Researcher: A binder has to replace the water on a protein's surface with something better, covering greasy side chains while leaving polar groups with partners. That is the problem at this site on the oxygen regulatory protein NreC from Amycolatopsis sp. CA-230715.

The target sequence is: MLRVVVVDDDASIRSGLERALTAAGDIEVVATATGAKAIDVVALHRPDVVLLDQSGFTVLRELRREAPRTKVAMLTASGGDAVATALRAGAAGVVLTDTAPEQLAQLVRTVAAGGVVLPPRSVRGRRVW

The starting minibinder, 85 residues long, is: PREVKYKVFKQGDYPVFKMYLEGKPAIVEATSKEEVAELVKLAVEHLFGEEAKKYRVVLVMTENEEYEPGDPVDESDGEVVILEF

Co-folded model of the target and the binder:
């Protein structure tokens, strides 16, 4: 059972991601939090993965210092000019908030295994190739 | 450098590429062949840092949706993109 904390200041996003992740069956959302509470919640629950919104790279850096075994992936509503920045700050990648539940579960499993997940640069387009 | 070959194929509305290099997984989601190549390069550089120089990654970009996992990778099956680090 992979243990996840969702950090986002928007309650609708926290609830939606919790529902999507719980549907996987092998993933438990052990808590959700705002950015202001993220460090305390992660210290209490010691999750495998944190999904962290744009609350800021300050929170990411603090998590990397205080909970170095916990993997962090950033959440965004848009694709990725920020991907290189997130990786340099120590994130395992970037996940789109509207990712379908089955794909979201696969991204979380990849992050938990020490891997990297990278989104398209733009919102998913109609063309593939 | 050690050469590693992967087929890249369409899955649904855009390519989703999943790879394992030296036991490290990566998932790359892209909307074009060029974007796949860019993101795979970034993933390998991130996972391996300076050690990425040990690898030469060959991507074979196929429009054939009939790819089977485990099939041999043949460079004649599609457009070849070579990534060096």
């Amino acid at each position: 059972m992979l243990r996840v904390v969702v950090v986002d200041d928007d309650a609708s996003i926290r609830s939606g991601l919790e529902r999507a992740l719980t549907a996987a069956g092998d993933i438990e959302v052990v808590a959700t939090a705002t950015g202001a509470k993220a460090i305390d919640v992660v210290a209490l629950h010691r999750p495998d993965v944190v999904l962290l919104d744009q609350s800021g790279f300050t929170v990411l850096r603090e998590l990397r210092r205080e909970a170095p075994r916990t993997k962090v992936a950033m959440l965004t509503a848009s694709g990725g000019d920020a991907v290189a920045t997130a990786l340099r700050a120590g994130a395992a990648g970037v996940v789109l908030t509207d990712t379908a539940p089955e794909q979201l579960a696969q991204l979380v499993r990849t992050v938990a295994a020490g891997g990297v997940v990278l989104p398209p640069r733009s919102v998913r387009g109609r063309r593939v190739w | 450098p050690r050469e590693v070959k992967y087929k890249v194929f369409k899955q649904g509305d855009y390519p989703v590429f999943k790879m394992y290099l030296e036991g490290k997984p990566a998932i790359v989601e892209a909307t074009s062949k060029e974007e796949v190549a860019e993101l795979v390069k970034l993933a390998v550089e991130h996972l391996f840092g300076e050690e990425a120089k040990k690898y030469r990654v060959v991507l074979v970009m196929t429009e054939n949706e009939e790819y089977e996992p485990g099939d041999p990778v043949d460079e004649s099956d599609g457009e070849v993109v070579i990534l060096e680090f």

How do they meet?

Modeller: All the structures and binding effects here are inferred by computation, not measured. The binder's third strand pairs with the backbone of target Val116 and Leu118, and its first helix lies against their side chains.

Researcher: What happens with F9L, E35M and V36D together?

Modeller: That mutant is expected to be a much weaker binder. Binder Glu35 rests against target Pro120 and Arg121 and hydrogen-bonds to the latter's backbone, whereas Met35 meets target Trp129. The pose shifts, and binder Pro25 loses its backbone bond to target Val116. The blame cannot be divided among the three substitutions.

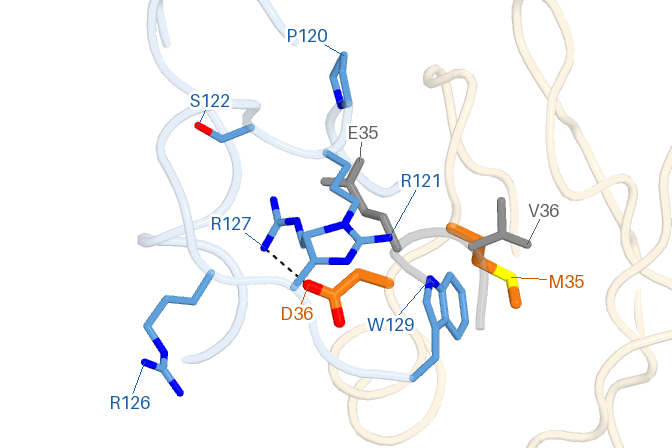
E35M and V36D are shown near target Pro120, Arg121 and Trp129, with old side chains gray, new ones orange and target residues blue. These views use one predicted model apiece and draw its polar contacts as dashes; some don't hold up in repeat predictions, and the text doesn't count them.

Researcher: And A43R alone, in the first helix?

Modeller: The predicted effect is strongly negative. Binder Ala43 just grazes target Val116 and Leu118, and with arginine no reliable complex emerges. A long, charged side chain probably cannot fit beside that hydrophobic pair.

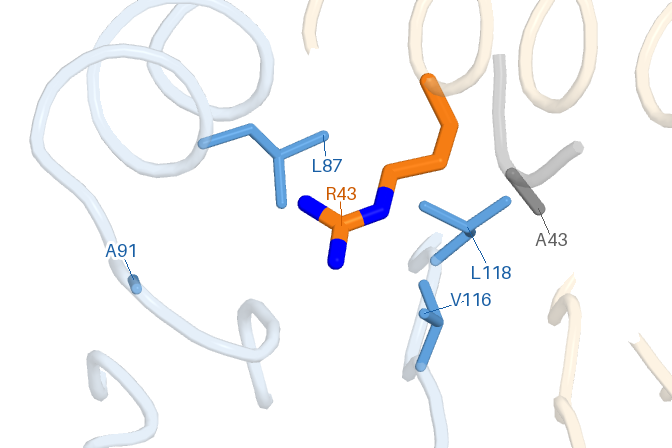
A43R is shown with target Leu87, Ala91, Val116 and Leu118.

Researcher: What about V8M, K10S and E35F?

Modeller: They are expected to reduce affinity. Binder Phe35 still touches target Arg121 but lacks glutamate's hydrogen bond and its contact with target Pro120. In the first strand, Met8 gives up valine's contact with target Trp129. Either loss could matter.

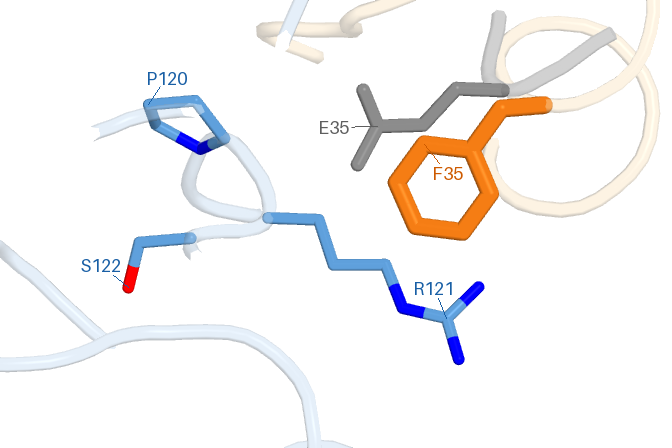
E35F appears beside target Pro120, Arg121 and Ser122.

Researcher: How do K18Y, A26L and M61W fare?

Modeller: This mutant is far inferior by the score. Binder Leu26 settles against target Val116, but Trp61 loses methionine's contact with target Trp129, and binder Tyr18 only skims the surface. These modest changes do not readily explain so large a drop.

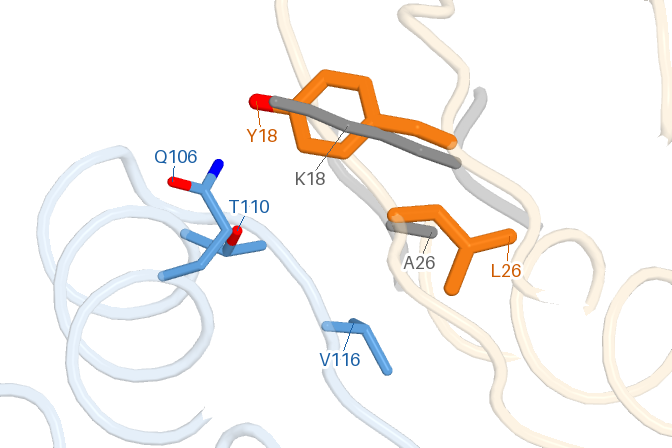
A26L and K18Y are drawn with target Gln106, Thr110 and Val116.

Researcher: What does E45R do in the first helix?

Modeller: It is expected to enhance affinity, and this mutant becomes the current lead. Neither glutamate nor arginine here makes a lasting contact with the target. The charge reversal might act at a distance or within the binder, but the contacts offer no explanation.

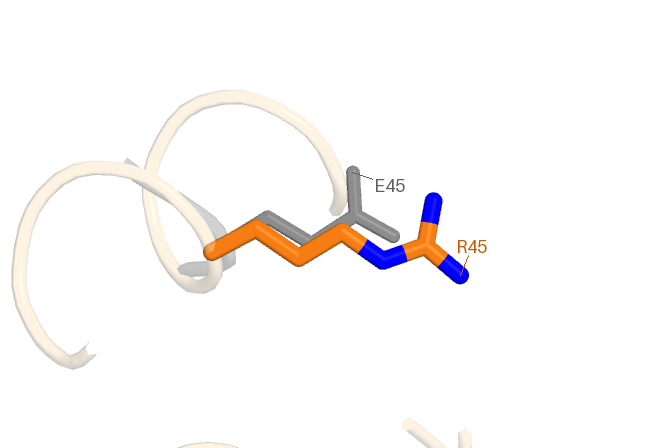
E45R is shown with no target residue near enough to draw.

Researcher: On that background, what about Q11H, A30W and E35F?

Modeller: Predicted binding is much weaker, with no dependable placement of the binder. In the lead, binder Gln11 brushes target Gln103 and binder Ala30 brushes target Pro120. Tryptophan may crowd the third strand, and phenylalanine cannot supply Glu35's hydrogen bond, though neither effect is isolated.

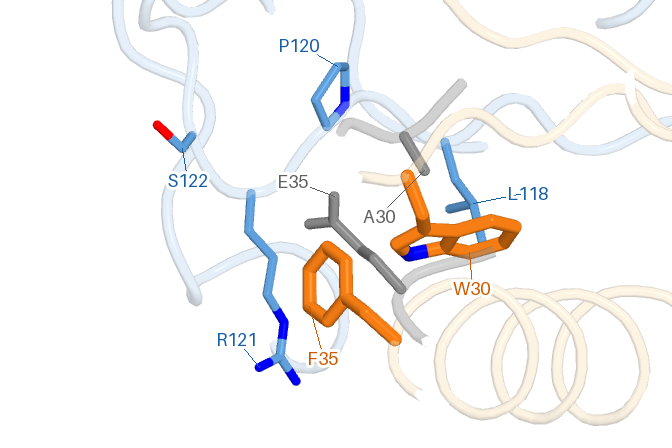
E35F and A30W are laid onto the earlier pose, near target Leu118, Pro120 and Arg121.

Researcher: And P25A, E29N and E35V?

Modeller: The predicted effect is sharply negative. Binder Ala25 keeps its backbone bond but loses proline's packing against target Thr110 and Gly115. Binder Val35 hardly reaches target Arg121, and binder Thr31 leaves target Pro120. Since Asn29 preserves the contacts of Glu29, the other two substitutions are the likelier causes.

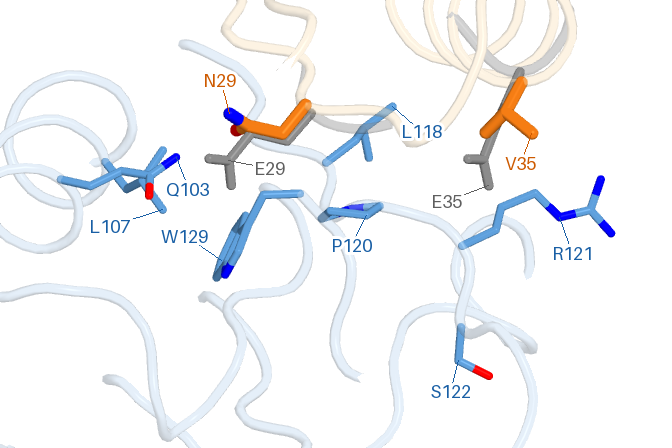
E29N and E35V appear with target Gln103, Leu118, Pro120 and Arg121.

Researcher: What comes of K7M, P15L and E29Q?

Modeller: This mutant is expected to be a stronger binder, so all three join the current lead. Binder Gln29 retains the backbone bond to target Leu118 but lets go of target Gln103 and Pro120, while binder Tyr14 replaces Thr31 against that proline. Binder Met7 and Leu15 have no stable target contacts, and the source of the gain is unclear.

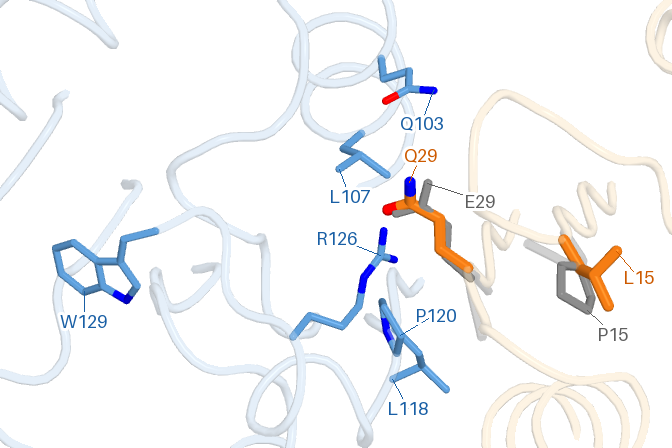
E29Q and P15L are shown with target Gln103, Leu118, Pro120 and Trp129.

Researcher: What about A43G?

Modeller: Predicted affinity is about unchanged, so the lead keeps alanine. Glycine grazes target Val116 and Leu118 as alanine does. Taken with the arginine result, this suggests that the position needs a small residue, with the methyl group adding little.

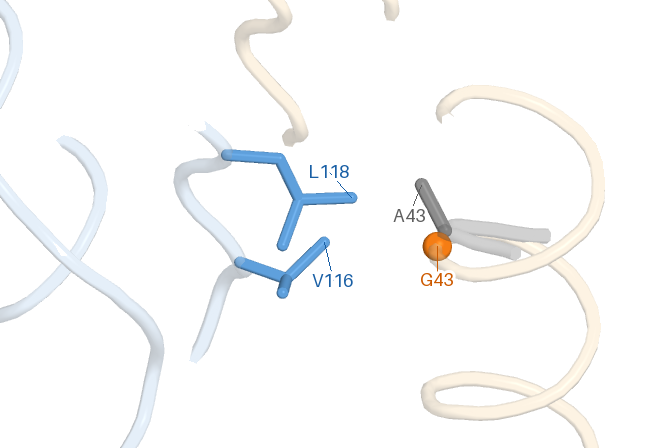
A43G is drawn beside target Val116 and Leu118.

Researcher: And Q29L, L39A and L47M?

Modeller: They come out level by the score and are not kept. Binder Leu29 adds packing against target Gln103 and Pro120, Ala39 largely withdraws from target Leu118, and Met47 covers target Val116 as leucine does. Gains and losses may cancel, or each may be small.

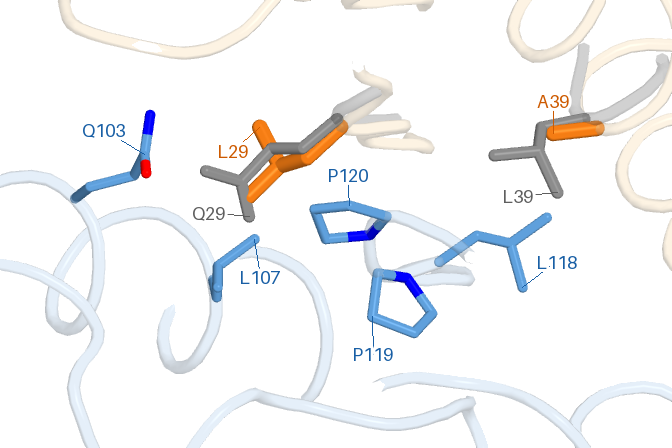
Q29L and L39A appear with target Gln103, Leu118 and Pro120.

Researcher: How does the mutant with I27L, E35P and A43V compare?

Modeller: It is expected to be a far weaker binder, and its position on the target is uncertain. Binder Ile27 normally lies against target Gln106, Leu107 and Thr110 while making backbone bonds to target Val116 and Leu118. Leucine favors strands less, proline can disturb a helix, and valine may crowd position 43. Any could contribute.

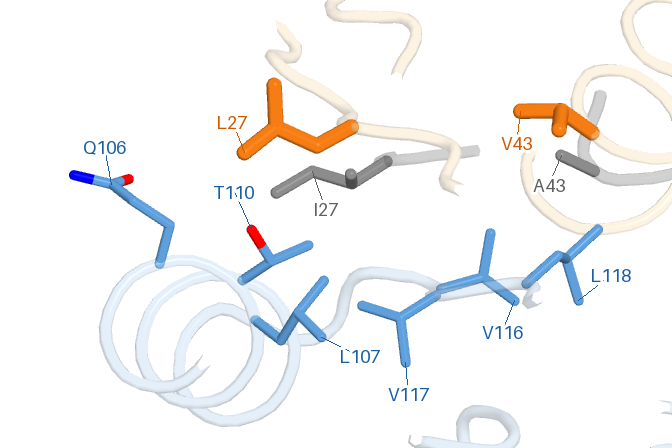
I27L and A43V are laid onto the earlier pose, with target Leu107, Thr110, Val116 and Leu118.

Researcher: What does T31V do, in the loop after the third strand?

Modeller: The predicted effect is neutral, and threonine stays. Both side chains lightly touch target Pro120 and Ser122. Valine also skims target Arg127 and Val128, apparently too loosely to matter.

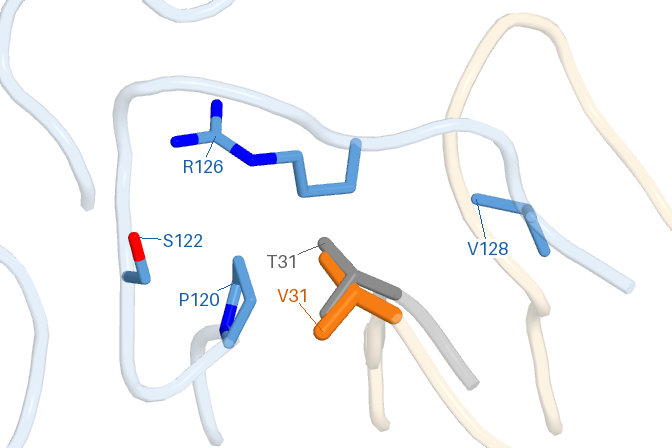
T31V is shown near target Pro120, Ser122 and Val128.

Researcher: And V36M?

Modeller: Affinity is expected to stay about the same, so the lead stands. Neither side chain at this helix position holds a target contact, which probably explains the tolerance of a hydrophobic swap.

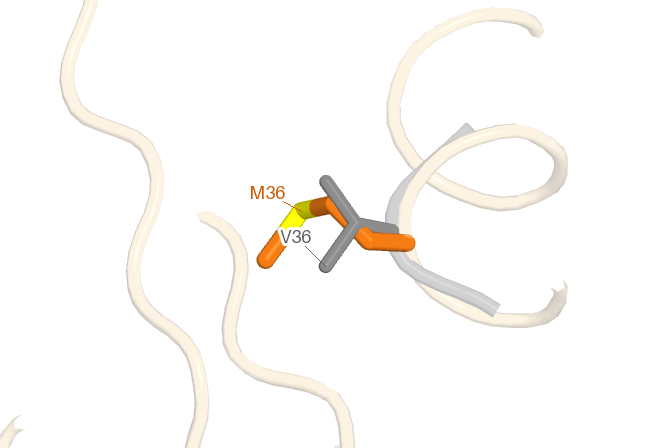
V36M appears with no target residue close enough to draw.

Researcher: What about L39Y?

Modeller: It roughly ties with the current lead by the score and is not adopted. Tyrosine keeps leucine's contact with target Leu118 and reaches target Arg121, while binder Glu35 loses its packing against target Pro120. The position seems to have room for a ring without rewarding it.

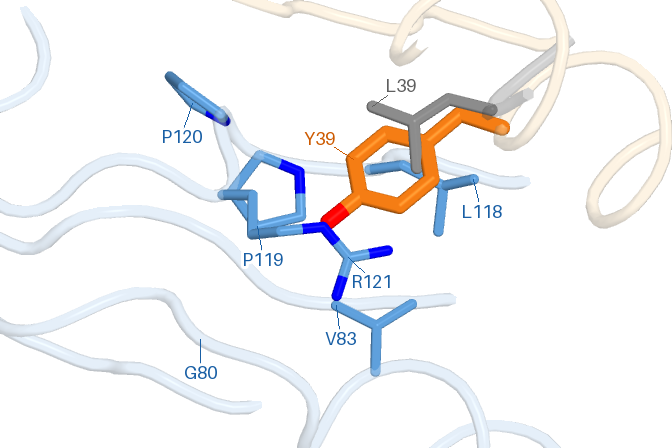
L39Y is drawn with target Val83, Leu118, Pro120 and Arg121.

Researcher: What follows from A26S, V28K and A30L, all in the third strand?

Modeller: They are expected to reduce affinity greatly, and no convincing complex forms. Binder Val28 sits against target Leu118 in the lead, so lysine would bring a charge to a hydrophobic contact. That is a plausible cause, although replacing the two lightly touching alanines could also hurt.

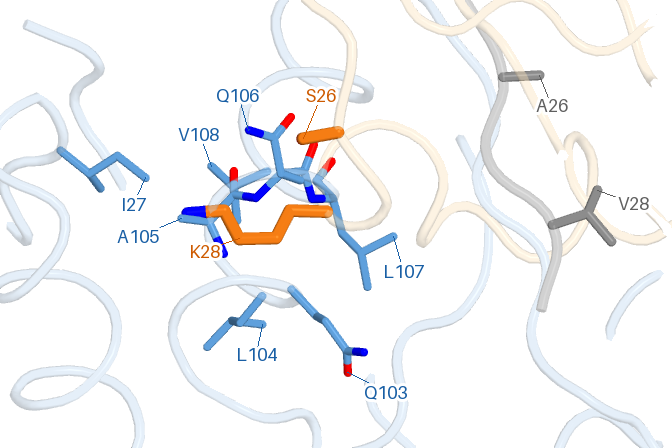
V28K and A26S are laid onto the earlier pose, with target Gln103, Gln106 and Leu107 among the residues drawn.

Researcher: How about Q11R, E22D and T62S?

Modeller: This mutant is superior by the score and becomes the current lead. Binder Arg11 hydrogen-bonds to target Gln103 and rests against it, just as glutamine does. Binder loop positions 22 and 62 have no persistent target contact before or after. The contacts therefore neither explain the gain nor single out a substitution.

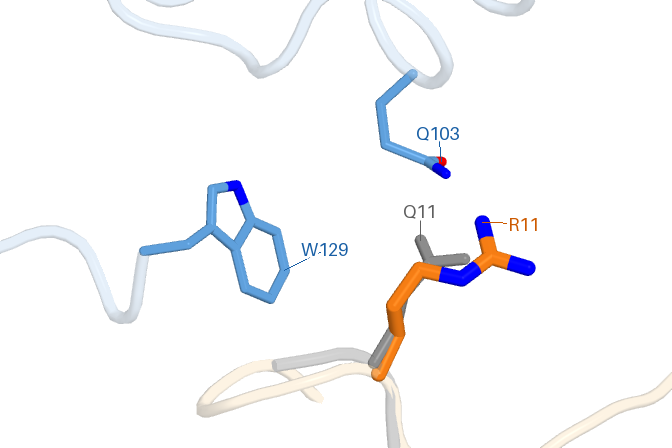
Q11R is shown with target Gln103 and Trp129.

Researcher: And V28P, A30G and L47M?

Modeller: The predicted effect is severely negative, leaving no trustworthy pose. In the lead, binder Val28 meets target Leu118 from the middle of the pairing strand. Proline lacks a backbone amide hydrogen and glycine adds flexibility, so they may undo that strand. L47M, beside target Gly115 and Val116, is less suspect because it also occurs in a neutral mutant.

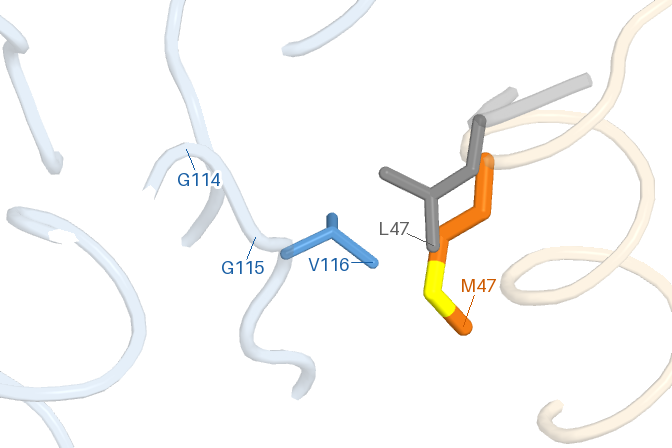
L47M is laid onto the earlier pose beside target Gly114, Gly115 and Val116.

Researcher: What does Y14W do in the second strand?

Modeller: The mutant is expected to bind about equally well, and tyrosine remains. Tryptophan keeps the contact with target Pro120 and adds target Leu96 and Arg127, while binder Arg11 loses its packing against target Gln103. A broader footprint does not guarantee a better prediction.

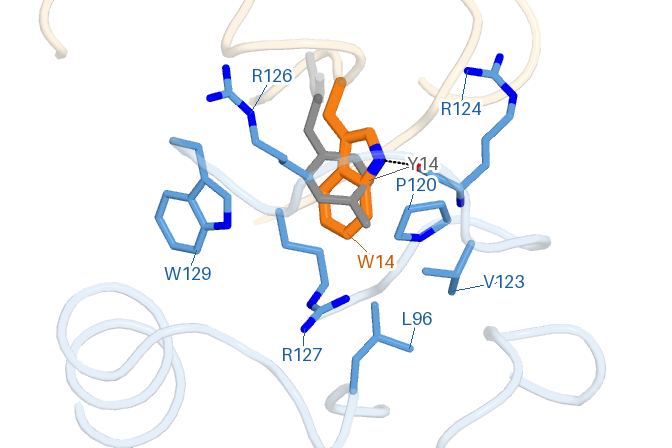
Y14W appears with target Leu96, Pro120, Arg127 and Trp129.

Researcher: What about A26S, Q29F and E35D?

Modeller: They are expected to reduce affinity substantially. Binder Phe29 gains target Leu107 and Trp129, and binder Asp35 forms a salt bridge with target Arg121. However, the shorter acid loses the hydrogen bond to that arginine's backbone and the contact with target Pro120. Binder Ser26 also loosens from target Val116, and binder Ile27 from target Gln106. The losses may outweigh the gains.

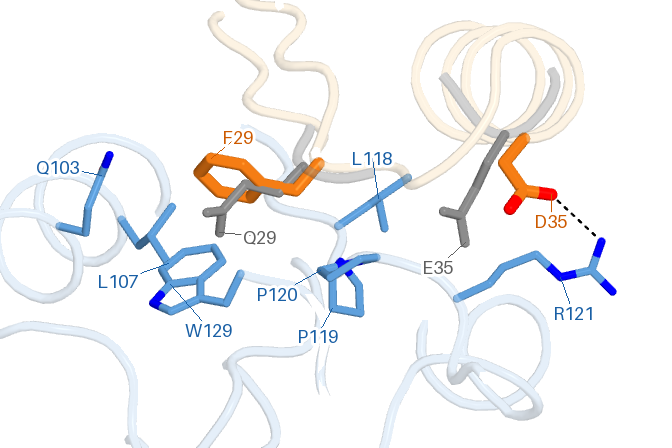
Q29F and E35D are drawn with target Leu107, Pro120, Arg121 and Trp129.

Researcher: Which design is best overall?

Modeller: The one carrying K7M, Q11R, P15L, E22D, E29Q, E45R and T62S, which is expected to be a far stronger binder than the start.

Its sequence is: PREVKYMVFKRGDYLVFKMYLDGKPAIVQATSKEEVAELVKLAVRHLFGEEAKKYRVVLVMSENEEYEPGDPVDESDGEVVILEF

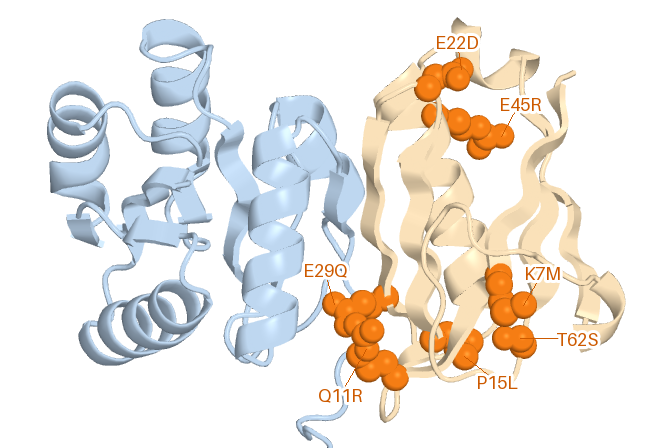
The whole final complex shows the target in pale blue and the binder in pale orange, with side chains that differ from the start as orange spheres.

Researcher: So what does this target want from a binder?

Modeller: The predictions favor an intact strand at binder positions 25 to 29, paired with the backbone of target Val116 and Leu118. Nonpolar side chains surround that pairing. Binder Pro25 and Ile27 meet the target helix around Thr110, while binder Ala26, Val28, Leu39, Leu42 and Leu47, helped by His46, cover the target's valine and leucine.

At the polar edge, they favor keeping binder Glu35, which reaches the backbone of target Arg121. Every mutant replacing it fares worse, though always with other substitutions present. The best design also pairs binder Arg11 with target Gln103, and binder Asp13 with target Arg126.

Binder position 43 seems to need alanine or glycine, while 14, 31 and 39 allow some variety. The predictions argue against arginine at 43 and, less directly, against lysine or proline at 28 and bulk at 30. The predicted gains all preserve the central pairing, and most of the retained substitutions lie outside direct contact with the target.